# Fitting a nanobody to a PhnB-like protein

How can a binder grip a surface where greasy methionines and prolines lie among polar side chains and exposed backbone? Burying nonpolar atoms is favorable, but burying a polar group without a partner is costly. That is the problem posed by this site, a patch of strands and loops on a PhnB-like domain-containing protein from Acidobacteriota. None of these binders has been made or assayed, and all structures and outcomes are computed.

Target sequence: MKNVTIYLNFDGNCRQAMQFYQQCLGAEIQMSSYPDAKGQPSNDPGAKVMHGQLLRNGQPVLMASDMPPGSSLRAGNNFSVSVDCDSIEEIERLFTAVGKNGQVRIPLGNMPWGARLGMLTDQFGIQWLFSCKLPQ

Starting nanobody: DVQLVESGGGLVQAGGSLGLSCAASGTINSSVAVGWYRQAPGKQREMVATSYFMGYIEYADSAKGRFTISRDNAKNTVYLQMNSLKPEDTAVYYCNYFVLISSSSSEPYWGQGTQVTVSS

Predicted structure:
Amino acid sequence: MKNVTIYLNFDGNCRQAMQFYQQCLGAEIQMSSYPDAKGQPSNDPGAKVMHGQLLRNGQPVLMASDMPPGSSLRAGNNFSVSVDCDSIEEIERLFTAVGKNGQVRIPLGNMPWGARLGMLTDQFGIQWLFSCKLPQ
Amino acid sequence: DVQLVESGGGLVQAGGSLGLSCAASGTINSSVAVGWYRQAPGKQREMVATSYFMGYIEYADSAKGRFTISRDNAKNTVYLQMNSLKPEDTAVYYCNYFVLISSSSSEPYWGQGTQVTVSS
């Protein structure tokens, strides 16, 4: 096993979601569209995403796609994307950015075990958990 | 660059079977889709089977239940097992890899094609 990486599934809005995450997280983005019926690349800016990923320092940190033709998406609530933040400034910034037009589930707060933590569902329906170790 | 070489084509009687293979050199691990397309005389090229990065497999309606795509990563080879062949399956079969080439695009690579002829 080389690593474990979150793979998100969308129903037509993967490009919009991935561009949003790129802006929030400051990562590199790679995306390829589903090809046309002849197997040629699509030039449609609204084309569904066959595969996309965000990279930090050349490493994929989040992957996503739109469901292929003939498949249906069933969203679940039994997982969250976890972000380990390096500082209080970072967790405050990222929680606000990713949470824009979304729903806060647990507001940012200090936990008894020495972490600052918050949870939200973003505008695309993805659940997130942000945490940062508090200074001693 | 990726170089693709198909093999396994030939003449077969209706109801018969053929196995196609596509050997790839280079960056097979950077592919986001790999598949088989076919082009019959006077027709446009059409998808037959595609294996996507996530592991989803899509088959054309004409291929479902008869054709199976598979991969051997150790050999950098993709296969198409074709069973219960019909005369309408007669075509040149092409393997295809979609390879990431930039932060926001991919490029298709095509093999030379292999002829499959199904006689009645």

Residues are numbered sequentially along each chain, without an antibody numbering scheme. Every change is made in the binder, and each candidate is built on and compared with the working design, the best so far.

## Candidate 1

Q: What comes of changing glutamate 58 to tyrosine in CDR2?

A: Glu58 only grazes the target's Pro69. The change is predicted to be harmless but no help, and is not kept. Tyr58 does pack against Pro69, as aromatic rings often do with proline, but that contact alone seems to add little.

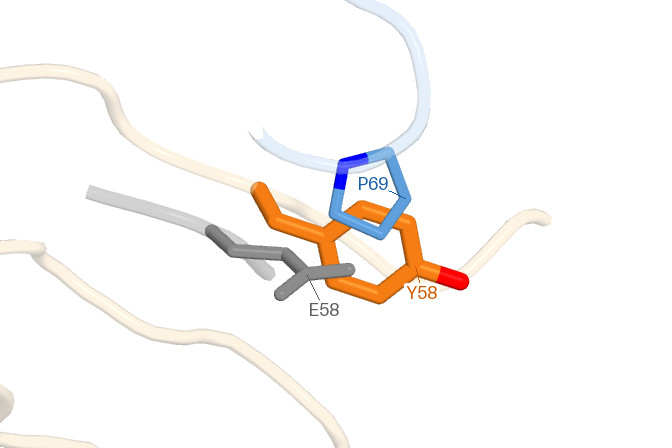
Glutamate 58 to tyrosine beside the target's Pro69, with the old side chain gray, the new one orange and the target blue. Dashes in these pictures mark polar contacts in a single prediction; only those that persist from model to model count as bonds in the text.

## Candidate 2

Q: How does serine 102 to threonine fare in CDR3?

A: Ser102 brushes the target's Gln30. The candidate performs about equally in silico, so the working design stays. Thr102 makes no lasting target contact. The binder's Ser103 gains a hydrogen bond to Gln30 and its Ser104 packs there, while its Val32 and Tyr52 lose the target's His51 and Met50, respectively. These shifts may cancel out.

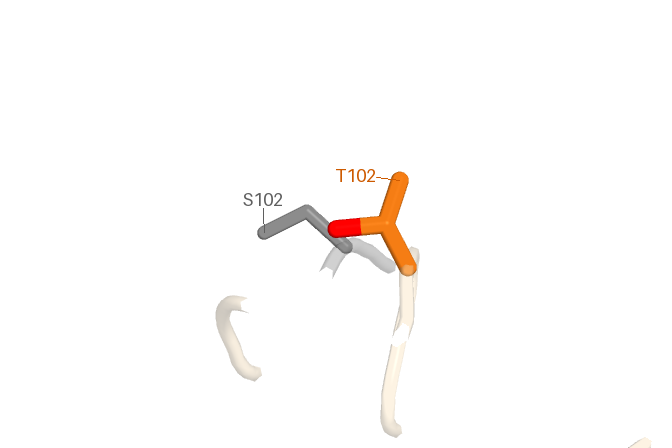
Serine 102 to threonine, with the old binder laid onto the new pose and no target residue near enough to draw.

## Candidate 3

Q: What follows from serine 103 to asparagine in CDR3?

A: The backbone of Ser103 hydrogen-bonds to that of the target's Gln30. Predicted binding is essentially unchanged, and serine stays. Asn103 has no persistent target contact, which suggests that this backbone bond contributes little.

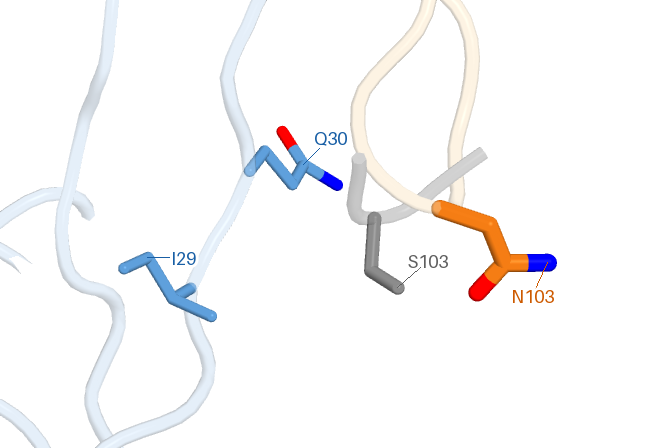
Serine 103 to asparagine near the target's Ile29 and Gln30.

## Candidate 4

Q: What is the effect of phenylalanine 53 to alanine in CDR2?

A: Phe53 packs against the target's Tyr7. The candidate is a poorer predicted binder and is dropped. It has no reliable pose to inspect, but a methyl group probably cannot replace the ring's broad nonpolar surface.

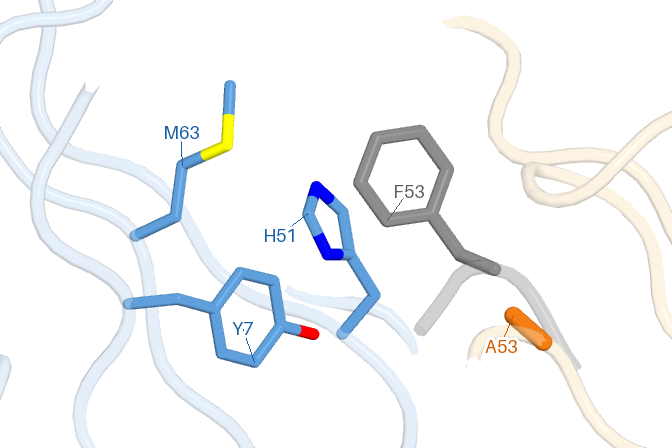
Phenylalanine 53 to alanine near the target's Tyr7, His51 and Met63.

## Candidate 5

Q: What happens with tyrosine 52 to arginine in CDR2?

A: Tyr52 lies against the target's Tyr34, Met50 and Pro68. The change is a predicted loss, so tyrosine stays. The binder's placement becomes uncertain, plausibly because a flexible, charged side chain suits these largely nonpolar neighbors poorly.

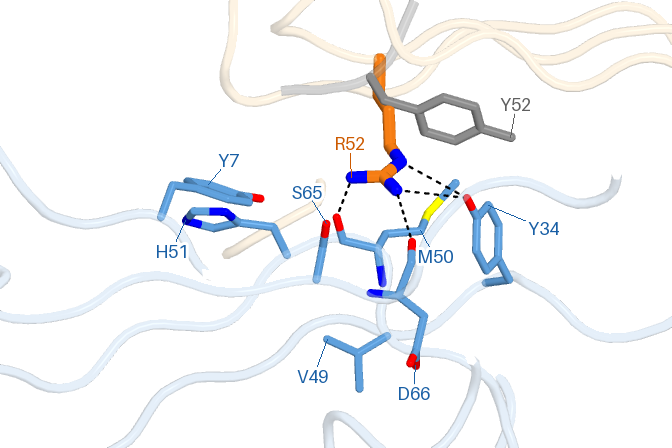
Tyrosine 52 to arginine with the target's Tyr7, Tyr34, Met50, His51 and nearby residues.

## Candidate 6

Q: How does the design respond to phenylalanine 98 to methionine in CDR3?

A: Phe98 rests on the target's Pro35, Gly39 and Met50. The candidate underperforms in silico and is set aside. No dependable pose emerges. Methionine is also hydrophobic, so the ring's flat, rigid shape may be what matters.

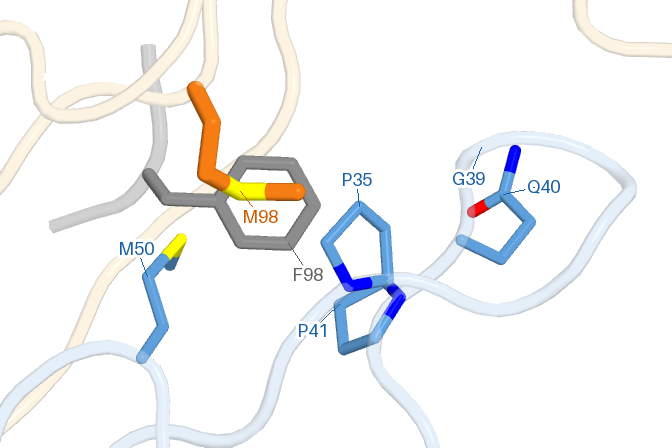
Phenylalanine 98 to methionine among the target's Pro35, Gly39, Gln40, Pro41 and Met50.

## Candidate 7

Q: What does serine 103 to glutamine do?

A: Ser103 still has its backbone bond to the target's Gln30. The modelled interface is about as good as before, and the working design stands. Gln103 only skims Gln30. Like asparagine, this longer amide apparently finds no useful partner.

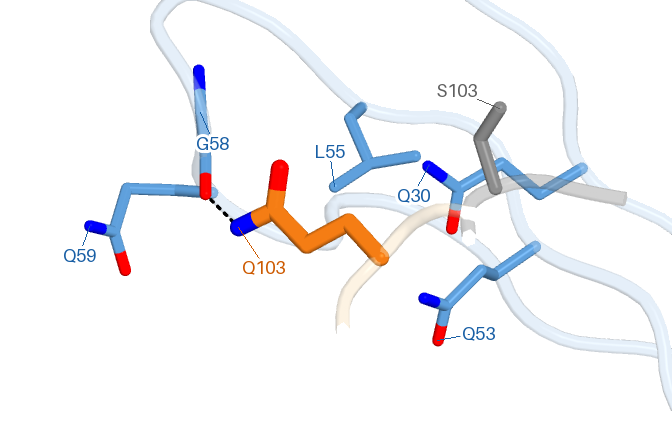
Serine 103 to glutamine near the target's Gln30, Gln53 and Leu55, with the old binder laid onto the new pose.

## Candidate 8

Q: And serine 103 to alanine?

A: Again, Ser103 starts out bonded to the backbone of the target's Gln30. This is a predicted gain, and the candidate becomes the working design. Ala103 packs on the target's Gln30 and Gln53, and its backbone hydrogen-bonds to the target's Ser32, including a backbone-to-backbone bond. A small nonpolar side chain may let the loop settle against the strand in a way that serine and the amides do not.

Other contacts shift too. The binder's Tyr52, Tyr56 and Phe98 gain the target's Pro69, Ser71 and Pro41, respectively. The binder's Val32, Tyr52 and Met54 lose the target's His51, Met50 and Tyr7, in that order.

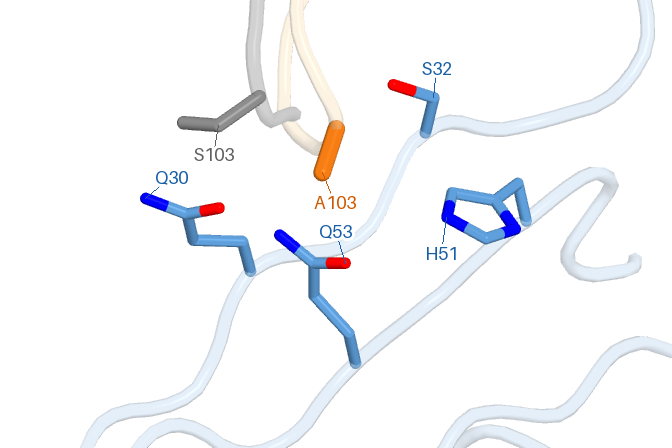
Serine 103 to alanine with the target's Gln30, Ser32, His51 and Gln53, the old binder laid onto the new pose.

## Candidate 9

Q: What comes of phenylalanine 98 to leucine?

A: Phe98 now packs on the target's Pro35, Gln40, Pro41 and Met50. The predicted loss is large, and phenylalanine stays. The complex cannot be modelled with confidence. As with methionine, a greasy side chain without a flat face seems unable to stand in for the ring.

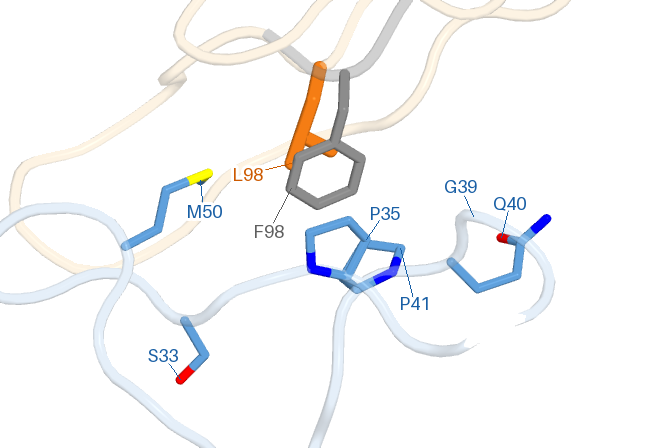
Phenylalanine 98 to leucine near the target's Pro35, Gln40, Pro41 and Met50.

## Candidate 10

Q: How do leucine 100 to glutamine, serine 104 to threonine and proline 108 to leucine fare together in CDR3?

A: Leu100 packs on the target's Met50 and His51. Ser104 touches the target's Gln30 and hydrogen-bonds through its backbone to the target's Ser32, while Pro108 meets the target's Pro41. The candidate is a far poorer predicted binder and is discarded. Its pose is unresolved. A polar amide beside Met50 or extra bulk in the loop could be responsible, but no single change can be blamed.

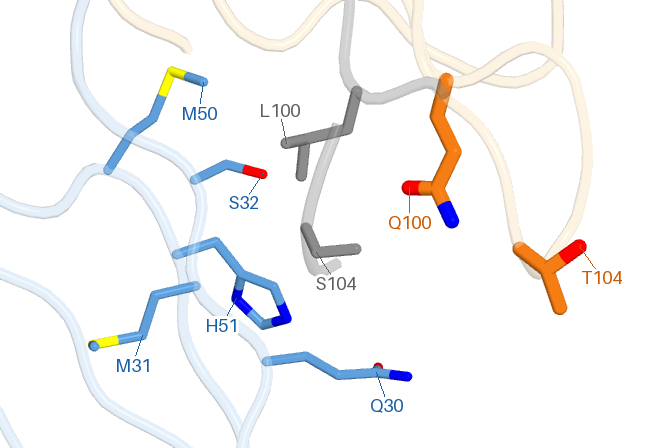
Serine 104 to threonine and leucine 100 to glutamine near the target's Gln30, Ser32, Met50 and His51, with the variant laid onto the earlier pose.

## Candidate 11

Q: What follows from tyrosine 52 to histidine?

A: Tyr52 contacts the target's Tyr34, Pro68 and Pro69. The modelled interface deteriorates, so the change is not kept. His52 retains Tyr34 and Pro68 but loses Pro69. Its smaller, more polar ring probably covers this patch less well.

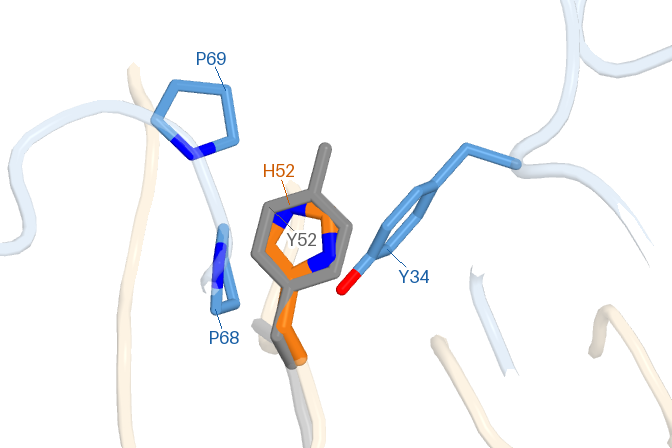
Tyrosine 52 to histidine beside the target's Tyr34, Pro68 and Pro69.

## Candidate 12

Q: What is the effect of valine 32 to glycine in CDR1?

A: The binder's Val32 packs on the target's Met50. The candidate outperforms the working design in silico and replaces it. Gly32 hardly reaches Met50, but the binder's Ser106 gains a hydrogen bond to the target's Ser32. Removing the side chain may give the loops room to adjust, though the contacts do not establish this.

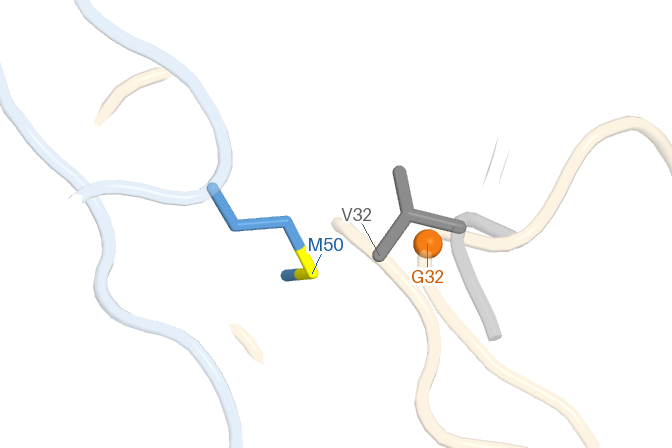
Valine 32 to glycine beside the target's Met50.

## Candidate 13

Q: What does tyrosine 52 to arginine do with the binder's Gly32 and Ala103 in place?

A: Tyr52 still covers the target's Tyr34, Pro68 and Pro69. The change is predicted to be very harmful and is rejected. No trustworthy pose results. Taken with histidine, this suggests that the patch prefers a large, uncharged aromatic side chain.

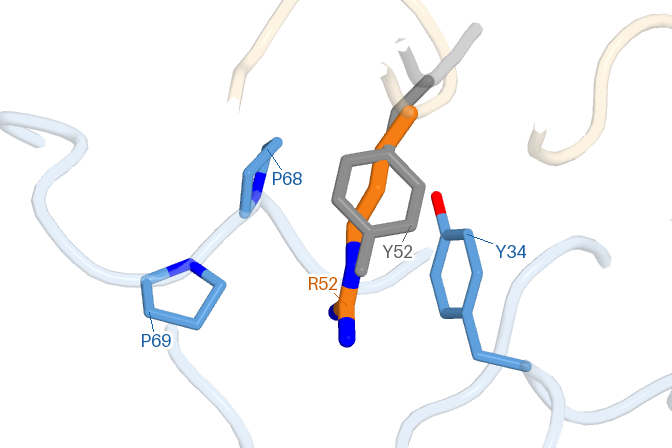
Tyrosine 52 to arginine near the target's Tyr34, Pro68 and Pro69.

## Candidate 14

Q: What happens with tyrosine 56 to phenylalanine in CDR2, plus phenylalanine 98 to tyrosine and serine 104 to phenylalanine in CDR3?

A: On the target, Tyr56 touches Met67, Pro68 and Ser71; Phe98 touches Pro35, Gln40, Pro41 and Met50; and Ser104 touches Gln30. The candidate underperforms badly in silico, leaving the working design in place. Its binding geometry is uncertain. A hydroxyl removed at 56, one added at 98 or a bulky ring at 104 could each contribute, and their effects cannot be separated.

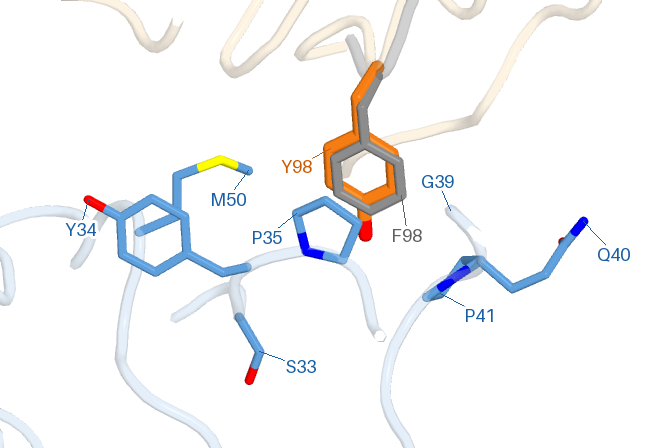
Phenylalanine 98 to tyrosine near the target's Tyr34, Pro35, Gln40, Pro41 and Met50.

## Candidate 15

Q: How does isoleucine 57 to valine in CDR2 combine with serine 106 to arginine and proline 108 to leucine in CDR3?

A: Ile57 grazes the target's Pro69, Ser106 hydrogen-bonds to the target's Ser32, and Pro108 packs on the target's Pro41. The result is a large predicted loss, and nothing is carried forward. The binder finds no well-defined position. Crowding in CDR3 is plausible, but although Leu108 also appears in candidate 10, it is never tried alone.

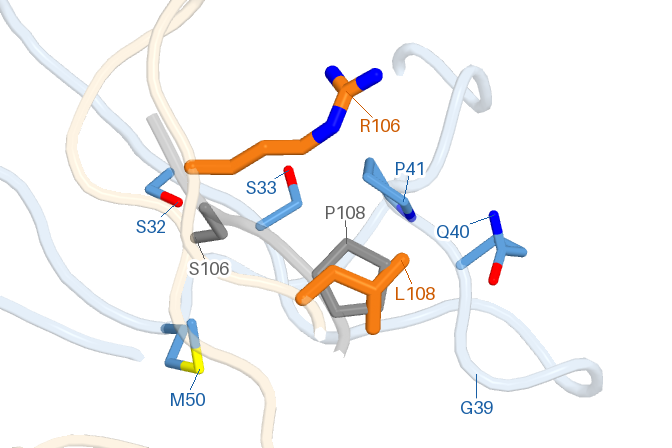
Serine 106 to arginine and proline 108 to leucine near the target's Ser32, Ser33, Gln40 and Pro41, with the variant laid onto the earlier pose.

## Candidate 16

Q: What comes of serine 106 to aspartate?

A: Ser106 hydrogen-bonds to the target's Ser32. The change is predicted to be harmful, so serine stays. Asp106 makes only glancing contact with the target's Ser32, Ser33 and Pro41. The binder's Ala103 loses its backbone-to-backbone bond with Ser32 and its packing on the target's Gln53, and the framework's Trp110 loses a hydrogen bond to the target's Gln40. A larger, charged group here may unseat the loop.

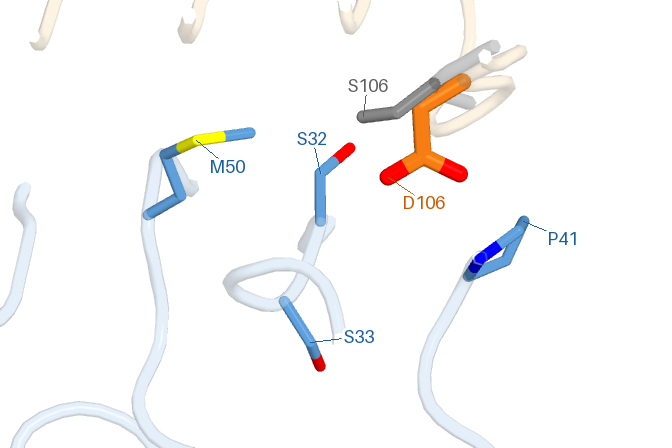
Serine 106 to aspartate near the target's Ser32, Ser33, Pro41 and Met50.

## Candidate 17

Q: How does serine 105 to threonine fare in CDR3?

A: Ser105 lightly touches the target's Ser32. The change is predicted to be neutral and is not adopted. Thr105 makes the same faint contact, so its extra methyl seems to find nothing to pack against.

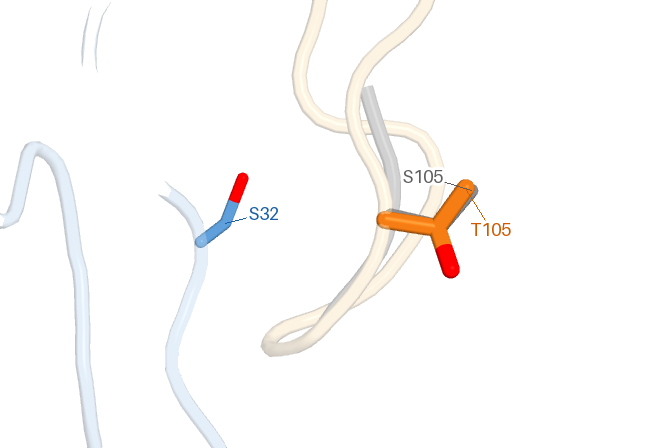
Serine 105 to threonine beside the target's Ser32.

## Candidate 18

Q: What follows from alanine 33 to isoleucine in CDR1, glutamate 58 to tyrosine in CDR2 and proline 108 to alanine in CDR3?

A: Ala33 has no stable target contact, while Glu58 now packs on the target's Pro69 and Pro108 on its Pro41. The modelled interface improves, and all three changes enter the working design.

Ile33 packs on the target's Tyr34, Pro35 and Met50, Tyr58 on its Pro69, and Ala108 on its Gln40. The binder's Phe53 gains the target's Tyr34 and Pro68, while Ser106 loses its hydrogen bond to the target's Ser32. Isoleucine may fill a nonpolar gap, but the credit belongs to the set. Only Tyr58 is tried alone, on the starting design, where it makes little difference.

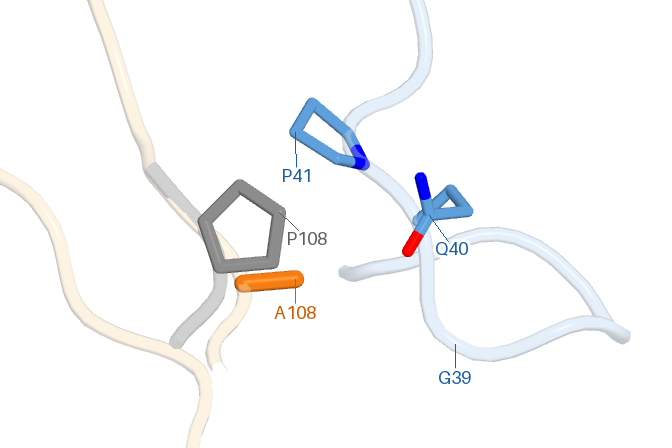
Proline 108 to alanine near the target's Gly39, Gln40 and Pro41.

## The resulting design

Candidate 18 is the best overall, carrying Gly32, Ile33, Tyr58, Ala103 and Ala108. It is a far better predicted binder than the starting nanobody, though its interface is modelled with only moderate confidence.

Final nanobody: DVQLVESGGGLVQAGGSLGLSCAASGTINSSGIVGWYRQAPGKQREMVATSYFMGYIYYADSAKGRFTISRDNAKNTVYLQMNSLKPEDTAVYYCNYFVLISASSSEAYWGQGTQVTVSS

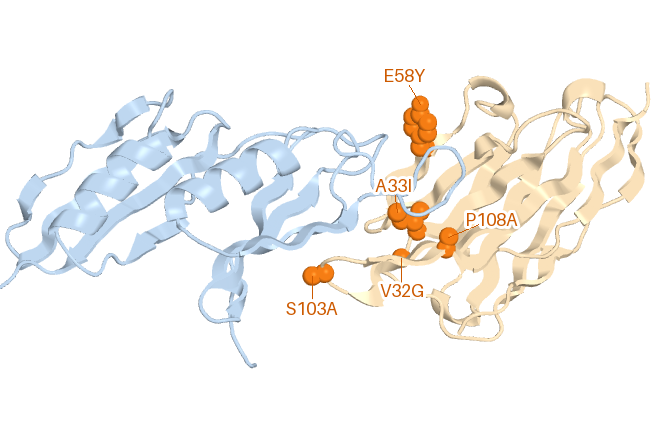
The whole final complex, with the target pale blue, the binder pale orange and side chains that differ from the start as orange spheres.

## What this target wants

The predictions favor broad, largely nonpolar cover over the target's Tyr34, Pro35, Pro41, Met50, Pro68 and Pro69. The clearest preferences are for the binder's aromatic Tyr52, Phe53 and Phe98. Its Ile33 and Leu100 add aliphatic packing around Met50, and its Tyr56 and Tyr58 extend along the loop bearing Pro68 and Pro69, though none of these four is shown to help by itself. The framework's Tyr37 and Trp110 rest on the target's Lys38 and Gly39.

Along the target's strand from Gln30 to Ser32, the predictions favor small CDR3 side chains, especially Ala103, with the backbone of binder residues 103 to 105 hydrogen-bonding to that serine. In CDR1, they prefer glycine to valine at position 32.

In the binder, they argue against arginine or histidine at 52, alanine at 53, aliphatic substitutes at 98 and aspartate at 106. Amides at 103 and threonine at 102 or 105 bring no predicted benefit. Bulk at 104, 106 or 108 deserves caution, although that evidence comes from combined changes.